# Substitutions in a minibinder against a molybdopterin synthase catalytic subunit

The surface covered by the starting binder comprised a largely nonpolar patch, bordered by lysines, and a proline-rich stretch near the target's C terminus. The target was the molybdopterin synthase catalytic subunit from Parachela, possibly a single domain of it, and the binder was a helical protein of 85 residues. All structures and binding outcomes described here were computed, and none was measured.

Target sequence: MDFAEICEEKFDINRYLGLLCHPGCGGTSVFMGTSRCTSKISDKTVKALDYTAYVPMAVKKLKDVCVNARRTCAVGNIVVAHRVGYVPVGEPGLFVGVSAPHRQAAIQCMDLTITAIKAGVPVWKEEVYEDDTRAWTTNAECFWLPKPPTHSTDLPQK

Starting binder sequence: SEEEKKLREVQKKMEDLFDEFDKTADELEGSGVSKELKDAYKGFAKDAKENWRLLNGAPVNAKRLFLRQAKQKFKAFLEEIKKQQ

The two are predicted to dock like this:
């Protein structure tokens, strides 16, 4: 079973863990992307991330990621969630969980799913600083538009 | 309303950007740039138009964010095209 949501409220982690339970699965992997107090684009201290999305589109893209991940990985349940709105430092903004028969498949599918979410799900991120100033990140969570190939290297974006 | 006015403005800007996409696609057909770059650009242009369609009904702030990101990626493509010419 695949579960995908966009929500403004704090994640209900126990609910997600319950959705991951599968009698044929001995391995479960979980990733939480949490807001950090440091910034790659500023020396200011971050107090929150403020996420914007068009929810109908973002939910559709999250579900598409799950369908594609299941084509690549033999897994039980997939749970993906992303927050919108104001997410204080220390709170998770992204949840990815995968249950599988064994550990390796659960971990590999989780990593593939995280990568696909960051590449294909349109969610825009603004850093909110302790002095209440704000900045949009140019390294958006969403890379759903392809980047041009280069002649020498195809380096990962930040 | 003010919202409707802002939505029309962002729609026009996105249509203008899509016209630039089409003009660039025509120029690429006659260029010596790699097949890989041509295919990536066509994929980008197609995906941008598809995703814009999915944003129908979205609030103006989401549409403006999309437009800004599409412009940034288009500029990156133009720079790479220039390097290969």
């Amino acid at each position: 079973m695949d579960f995908a949501e966009i929500c403004e409220e704090k994640f209900d982690i126990n609910r997600y863990l319950g959705l991951l339970c599968h009698p044929g699965c001995g391995g479960t992997s979980v990733f939480m992307g949490t807001s950090r107090c440091t910034s790659k684009i500023s020396d200011k201290t971050v107090k929150a991330l403020d996420y914007t999305a068009y929810v109908p589109m973002a939910v559709k893209k999250l579900k598409d990621v799950c369908v594609n991940a299941r084509r690549t990985c033999a897994v039980g349940n997939i749970v993906v969630a992303h927050r919108v709105g104001y997410v204080p430092v220390g709170e998770p903004g992204l949840f990815v969980g995968v249950s599988a028969p064994h550990r390796q498949a659960a971990i590999q599918c989780m990593d593939l799913t995280i990568t696909a979410i960051k590449a294909g799900v349109p969610v825009w991120k603004e850093e909110v600083y302790e002095d209440d100033t704000r900045a949009w990140t140019t390294n958006a969570e969403c890379f759903w538009l392809p980047k041009p190939p280069t002649h020498s290297t195809d380096l990962p974006q930040k | 309303s003010e919202e409707e006015k802002k939505l029309r403005e962002v729609q026009k800007k996105m249509e203008d950007l899509f016209d630039e996409f089409d003009k660039t696609a025509d120029e690429l057909e006659g260029s010596g740039v790699s097949k890989e770059l041509k295919d990536a650009y066509k994929g980008f242009a197609k995906d941008a138009k598809e995703n814009w369609r999915l944003l129908n009904g979205a609030p103006v702030n989401a549409k403006r964010l999309f437009l800004r990101q599409a412009k940034q990626k288009f500029k990156a493509f133009l720079e790479e095209i220039k390097k290969q010419q």

Binder helices 2 and 3 and their connecting loop formed the interface. Each variant was built from and compared with the reference, the best design up to that point. Substituted residues always belong to the binder.

## 1. A40G, G43S, L54A and E80I

In helix 2, A40 lay against target P149, G43 grazed P146, and L54 covered M57 and K60. E80, in helix 3, also touched P149. With all four replaced, predicted binding was reduced, and no reliable pose emerged. Shortening L54 may have removed useful nonpolar contact, but its effect was not isolated.

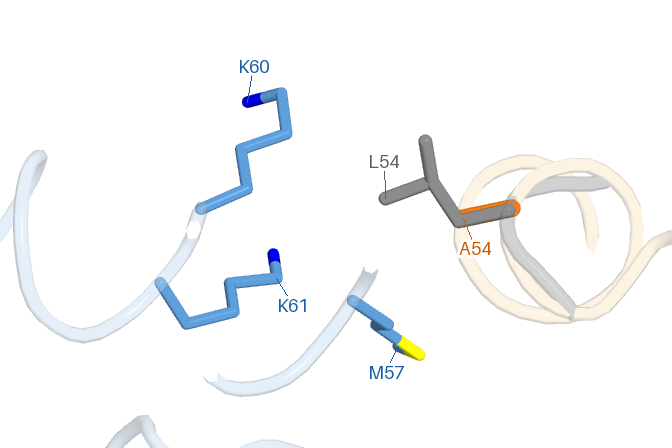
L54A overlaid on the earlier pose near target M57, K60 and K61, with the old side chain gray, the new one orange and target residues blue. Here and below, any dashes link polar atoms that lie close in one sampled model; only those that persist from model to model count as bonds in the text.

## 2. E36A

E36, in helix 2, rested on target P149. Alanine here decreased predicted affinity. The complex could not be modelled with confidence, leaving the cause uncertain.

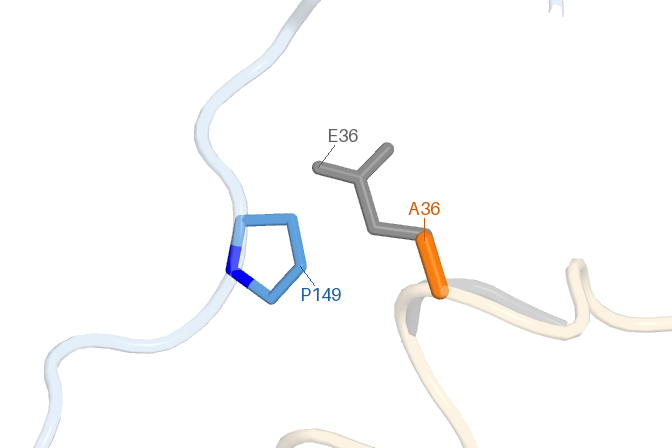
E36A beside target P149.

## 3. N51Y and K83R

N51, in helix 2, contacted target M57 and W144 and hydrogen-bonded to K61, whereas K83, in helix 3, had no persistent partner. The pair of substitutions reduced predicted binding. Without a dependable pose, the loss could not be traced to either.

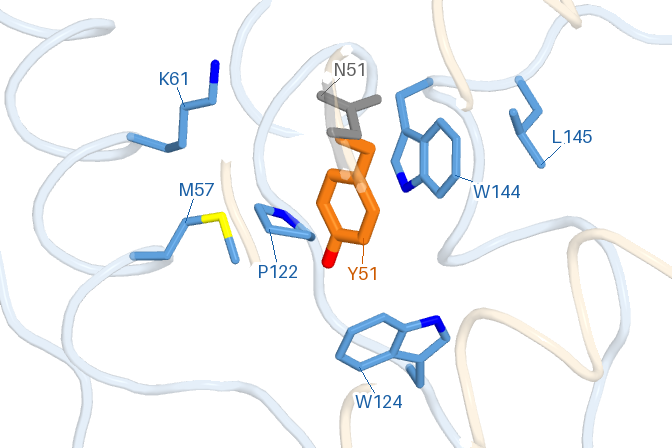
N51Y among target M57, K61, P122, W124, W144 and L145.

## 4. E36Q

Glutamine preserved the length of the glutamate lying on target P149 while removing its charge. Predicted affinity decreased, and the binder's placement was uncertain. The contacts offered no explanation, and the starting design remained the reference.

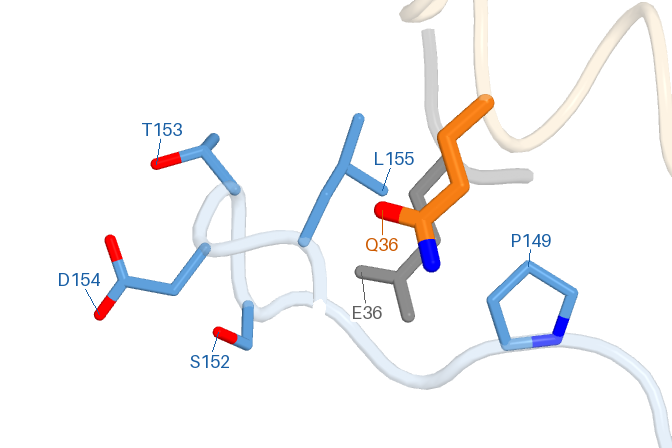
E36Q near target P149 and residues S152 to L155.

## 5. E36A, D47T, R68N and K73R

E36 touched target P149, and D47, also in helix 2, brushed L145 and P146. In helix 3, R68 grazed target W136, while K73 lay on L145 and hydrogen-bonded to its backbone. Predicted binding improved, and all four substitutions were carried forward.

R73 bonded to the backbones of target L145 and P146 and lay against P146 and K147. Binder T47 and F77 both gained packing on P146, while A36 only skimmed P149 and N68 had no steady partner. Arginine's multiple hydrogen-bond donors may have suited the exposed carbonyls of this stretch, although no substitution could be credited individually. E36A, unfavorable alone, was tolerated in this combination.

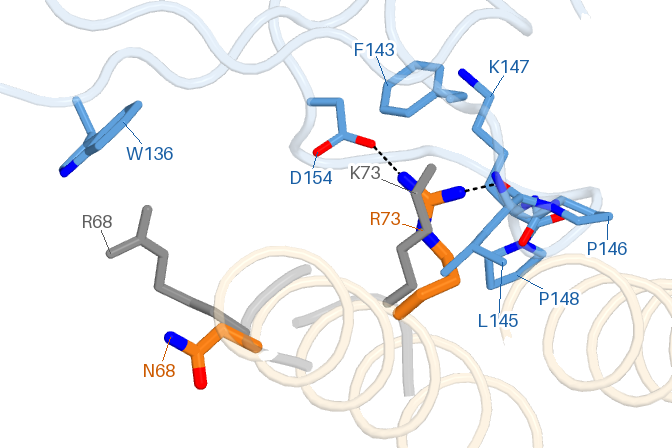
K73R and R68N with target W136, F143, L145 to P148 and D154.

## 6. T47L and Q69V

T47 sat against target P146. Q69, in helix 3, now hydrogen-bonded to target W144 and the C142 backbone, and also packed against W144. Predicted affinity fell sharply, with no credible pose. Valine cannot make side-chain hydrogen bonds, a plausible cause, though the larger L47 may have contributed.

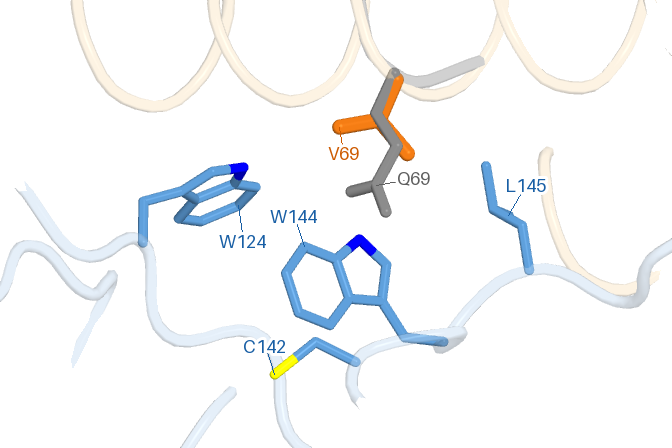
Q69V overlaid on the earlier pose, with target W124, C142, W144 and L145.

## 7. A70V and R73L

A70, in helix 3, made slight contact with target L145, and R73 bonded to the L145 and P146 backbones. Predicted binding was greatly reduced. No pose was reliable, but leucine would have left those backbone groups without their donor. Crowding by V70 was also possible.

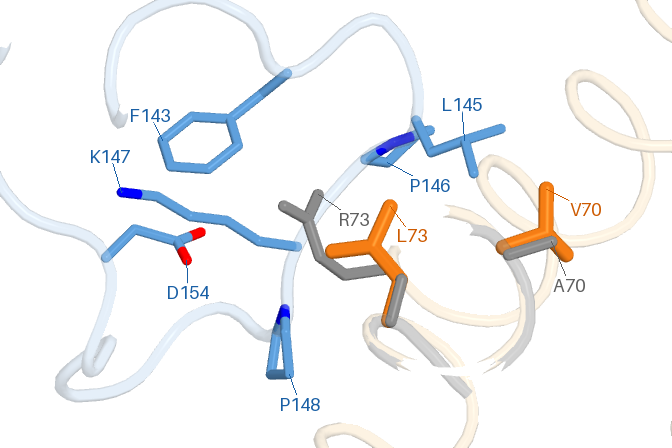
R73L and A70V overlaid on the earlier pose, with target F143, L145 to P148 and D154.

## 8. A36I and R73V

A36 skimmed target P149, while R73 held the backbone at L145 and P146. The two branched replacements caused a large decrease in predicted affinity and left the pose unresolved. Together with variant 7, this suggested a need for a long hydrogen-bond donor at position 73, although neither variant changed it alone.

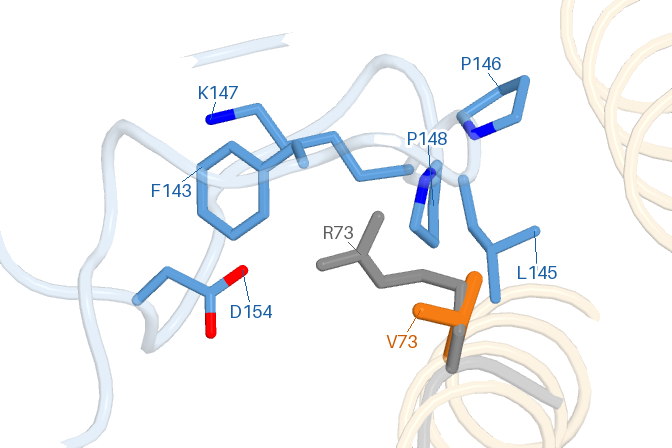
R73V overlaid on the earlier pose, with target F143, L145 to P148 and D154.

## 9. A36I and P59S

Isoleucine again replaced the alanine near target P149, and serine replaced the loop proline resting on target Y54. Predicted binding dropped steeply, and the model gave no trustworthy placement. Serine may have loosened the loop and lost proline's contact with the aromatic ring. However, A36I was shared with variant 8 and could have contributed to both losses.

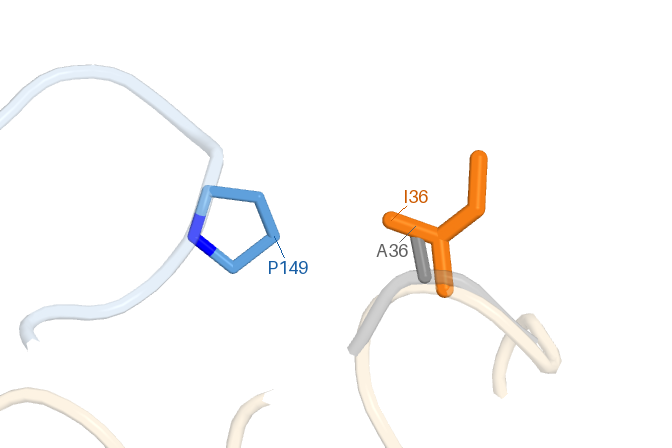
A36I overlaid on the earlier pose beside target P149.

## 10. A48I and A58M

A48, in helix 2, lightly touched target L145, and A58, in the loop, lay against Y54. Enlarging both greatly decreased predicted affinity. Either site may have lacked room, but there was no dependable pose to confirm this.

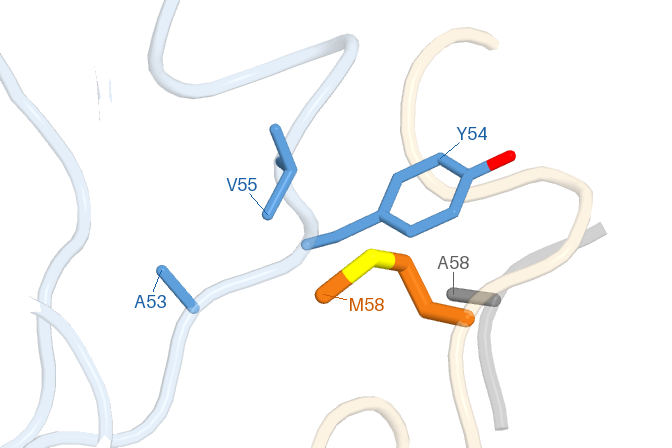
A58M overlaid on the earlier pose, with target A53, Y54 and V55.

## 11. F44Y and A58V

F44, in helix 2, contacted target P146, and A58 contacted Y54. Predicted binding was strongly reduced, again without a convincing pose. Both variants that enlarged A58 had fared badly, consistent with a tight fit against Y54, though the added hydroxyl at position 44 might also have been costly.

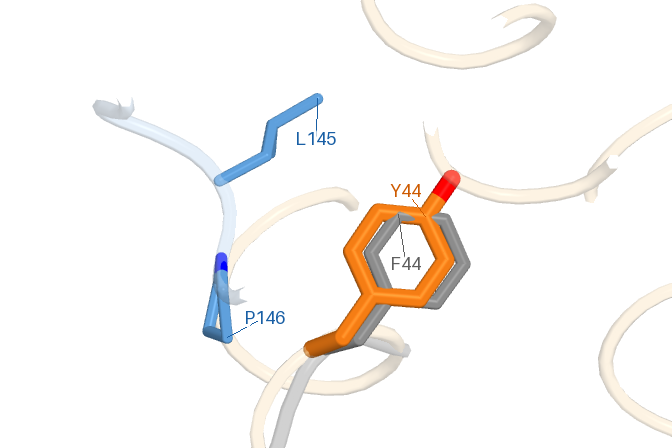
F44Y overlaid on the earlier pose, with target L145 and P146.

## 12. K83R

K83, near the end of helix 3, had no lasting contact with the target. Arginine left predicted binding essentially unchanged and was not retained. It only brushed target H151, as might be expected of a conservative substitution at the periphery.

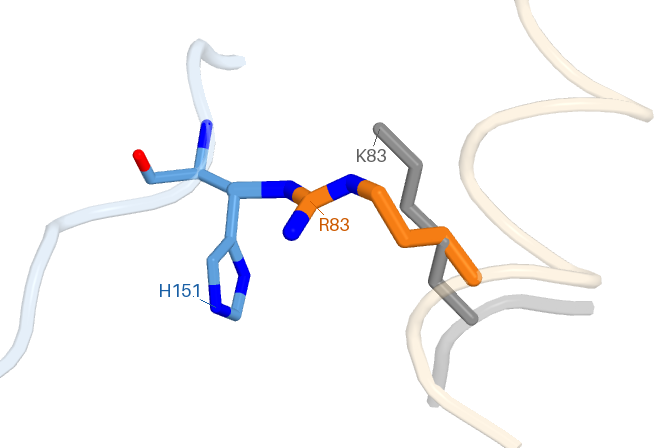
K83R near target H151.

## 13. L37V and F44W

These helix 2 residues lay on target prolines, L37 on P149 and F44 on P146. Predicted affinity stayed about the same, and the reference was kept. W44 reached both L145 and P146, but V37 scarcely met P149. Binder T47 and F77 lost their packing on P146, and F66 lost L145. The larger ring apparently redistributed contact without a net gain.

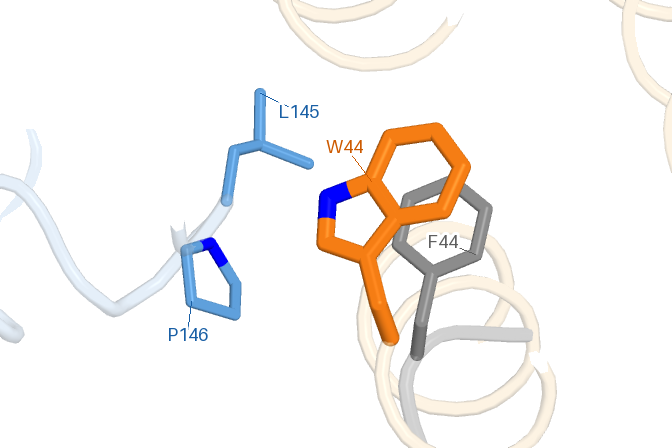
F44W with target L145 and P146.

## 14. F77D

F77, in helix 3, spanned target P146, K147 and P148. Aspartate here increased predicted affinity, and the variant became the reference.

D77 only grazed P148. Binder F44 moved from P146 to W144 and Q69 gained F143, while T47 lost P146 and F66 lost L145. The contacts did not clearly explain the gain, but releasing the proline-rich stretch may have allowed a better fit around the target's aromatic residues.

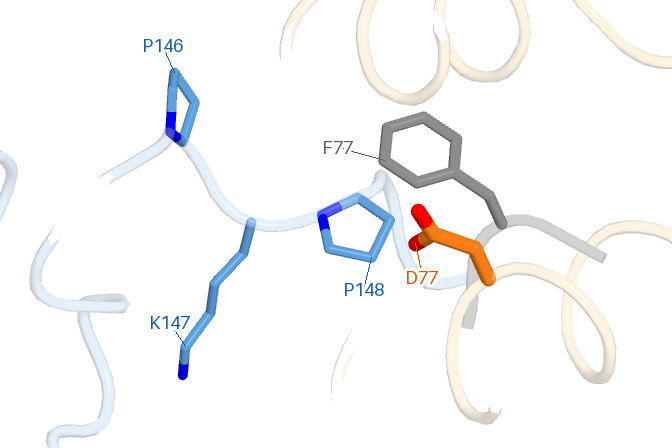
F77D with target P146, K147 and P148.

## 15. N51Y and A62I

N51 touched target M57 and hydrogen-bonded to K61. A62, in helix 3, only just reached Y54 and W124. Predicted binding improved greatly, and both substitutions were kept.

The pose shifted. Y51 fitted against target M57, K61, P122 and F143 and hydrogen-bonded to the G120 backbone, while I62 packed against T52, Y54 and W124. Binder R73 gained a bond to the F143 backbone, and Q69 lost its contact with that residue. The larger side chains probably filled underused space on the nonpolar patch, though their contributions were not separated. N51Y had been part of a loss in variant 3, so its value seemed to depend on I62 or the intervening substitutions.

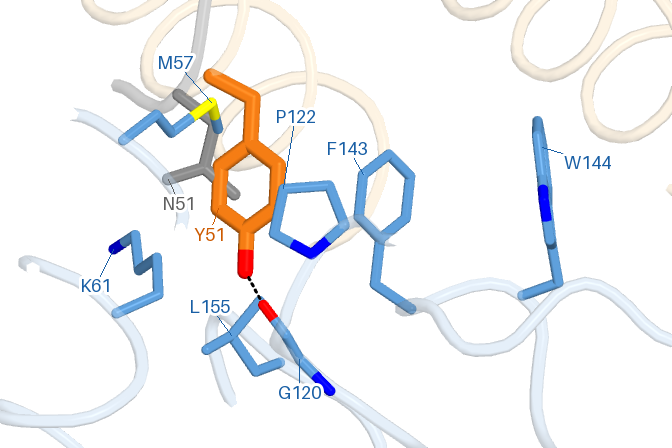
N51Y among target M57, K61, G120, P122, F143, W144 and L155.

## The final design and what the predictions favored

Variant 15 was the best overall, with a confidently modelled interface and far stronger predicted binding than the starting design. It carried E36A, D47T, N51Y, A62I, R68N, K73R and F77D.

Final binder sequence: SEEEKKLREVQKKMEDLFDEFDKTADELEGSGVSKALKDAYKGFAKTAKEYWRLLNGAPVNIKRLFLNQAKQRFKADLEEIKKQQ

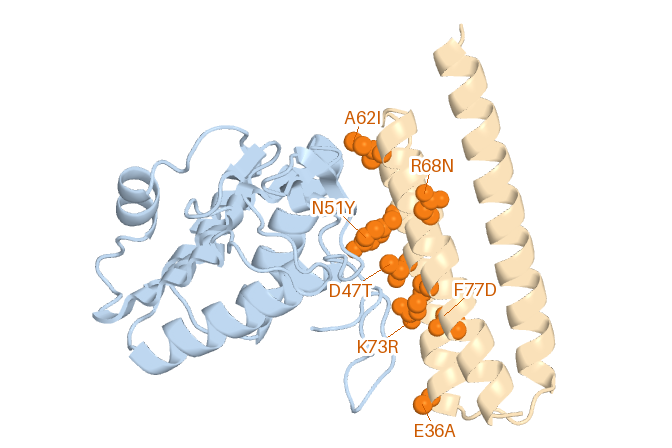
The final complex, with the target pale blue, the binder pale orange and side chains that differ from the start shown as orange spheres.

The predictions favored close nonpolar coverage of target Y54, M57, P122 and W124. In the final binder, position 51 supplied an aromatic ring with a hydroxyl for the G120 backbone, and position 62 a branched aliphatic group. L54 and L55 covered target M57, while L65 and F66 joined I62 on W124. Compact A58 and P59 rested on target Y54.

Polar partners were favored around this core: binder E50 formed a salt bridge with target K61, Q69 hydrogen-bonded to W124, and R73 bonded to the F143 backbone. Binder T47 also lay on F143, and both Q69 and R73 on W144.

Extensive packing on target P146 to P149 appeared dispensable, and aspartate was preferred to phenylalanine at binder position 77. The predictions argued against aliphatic residues at 69 or 73, added bulk at 58, isoleucine at 36, and loss of L54 or P59, although each of these was tested only alongside other substitutions.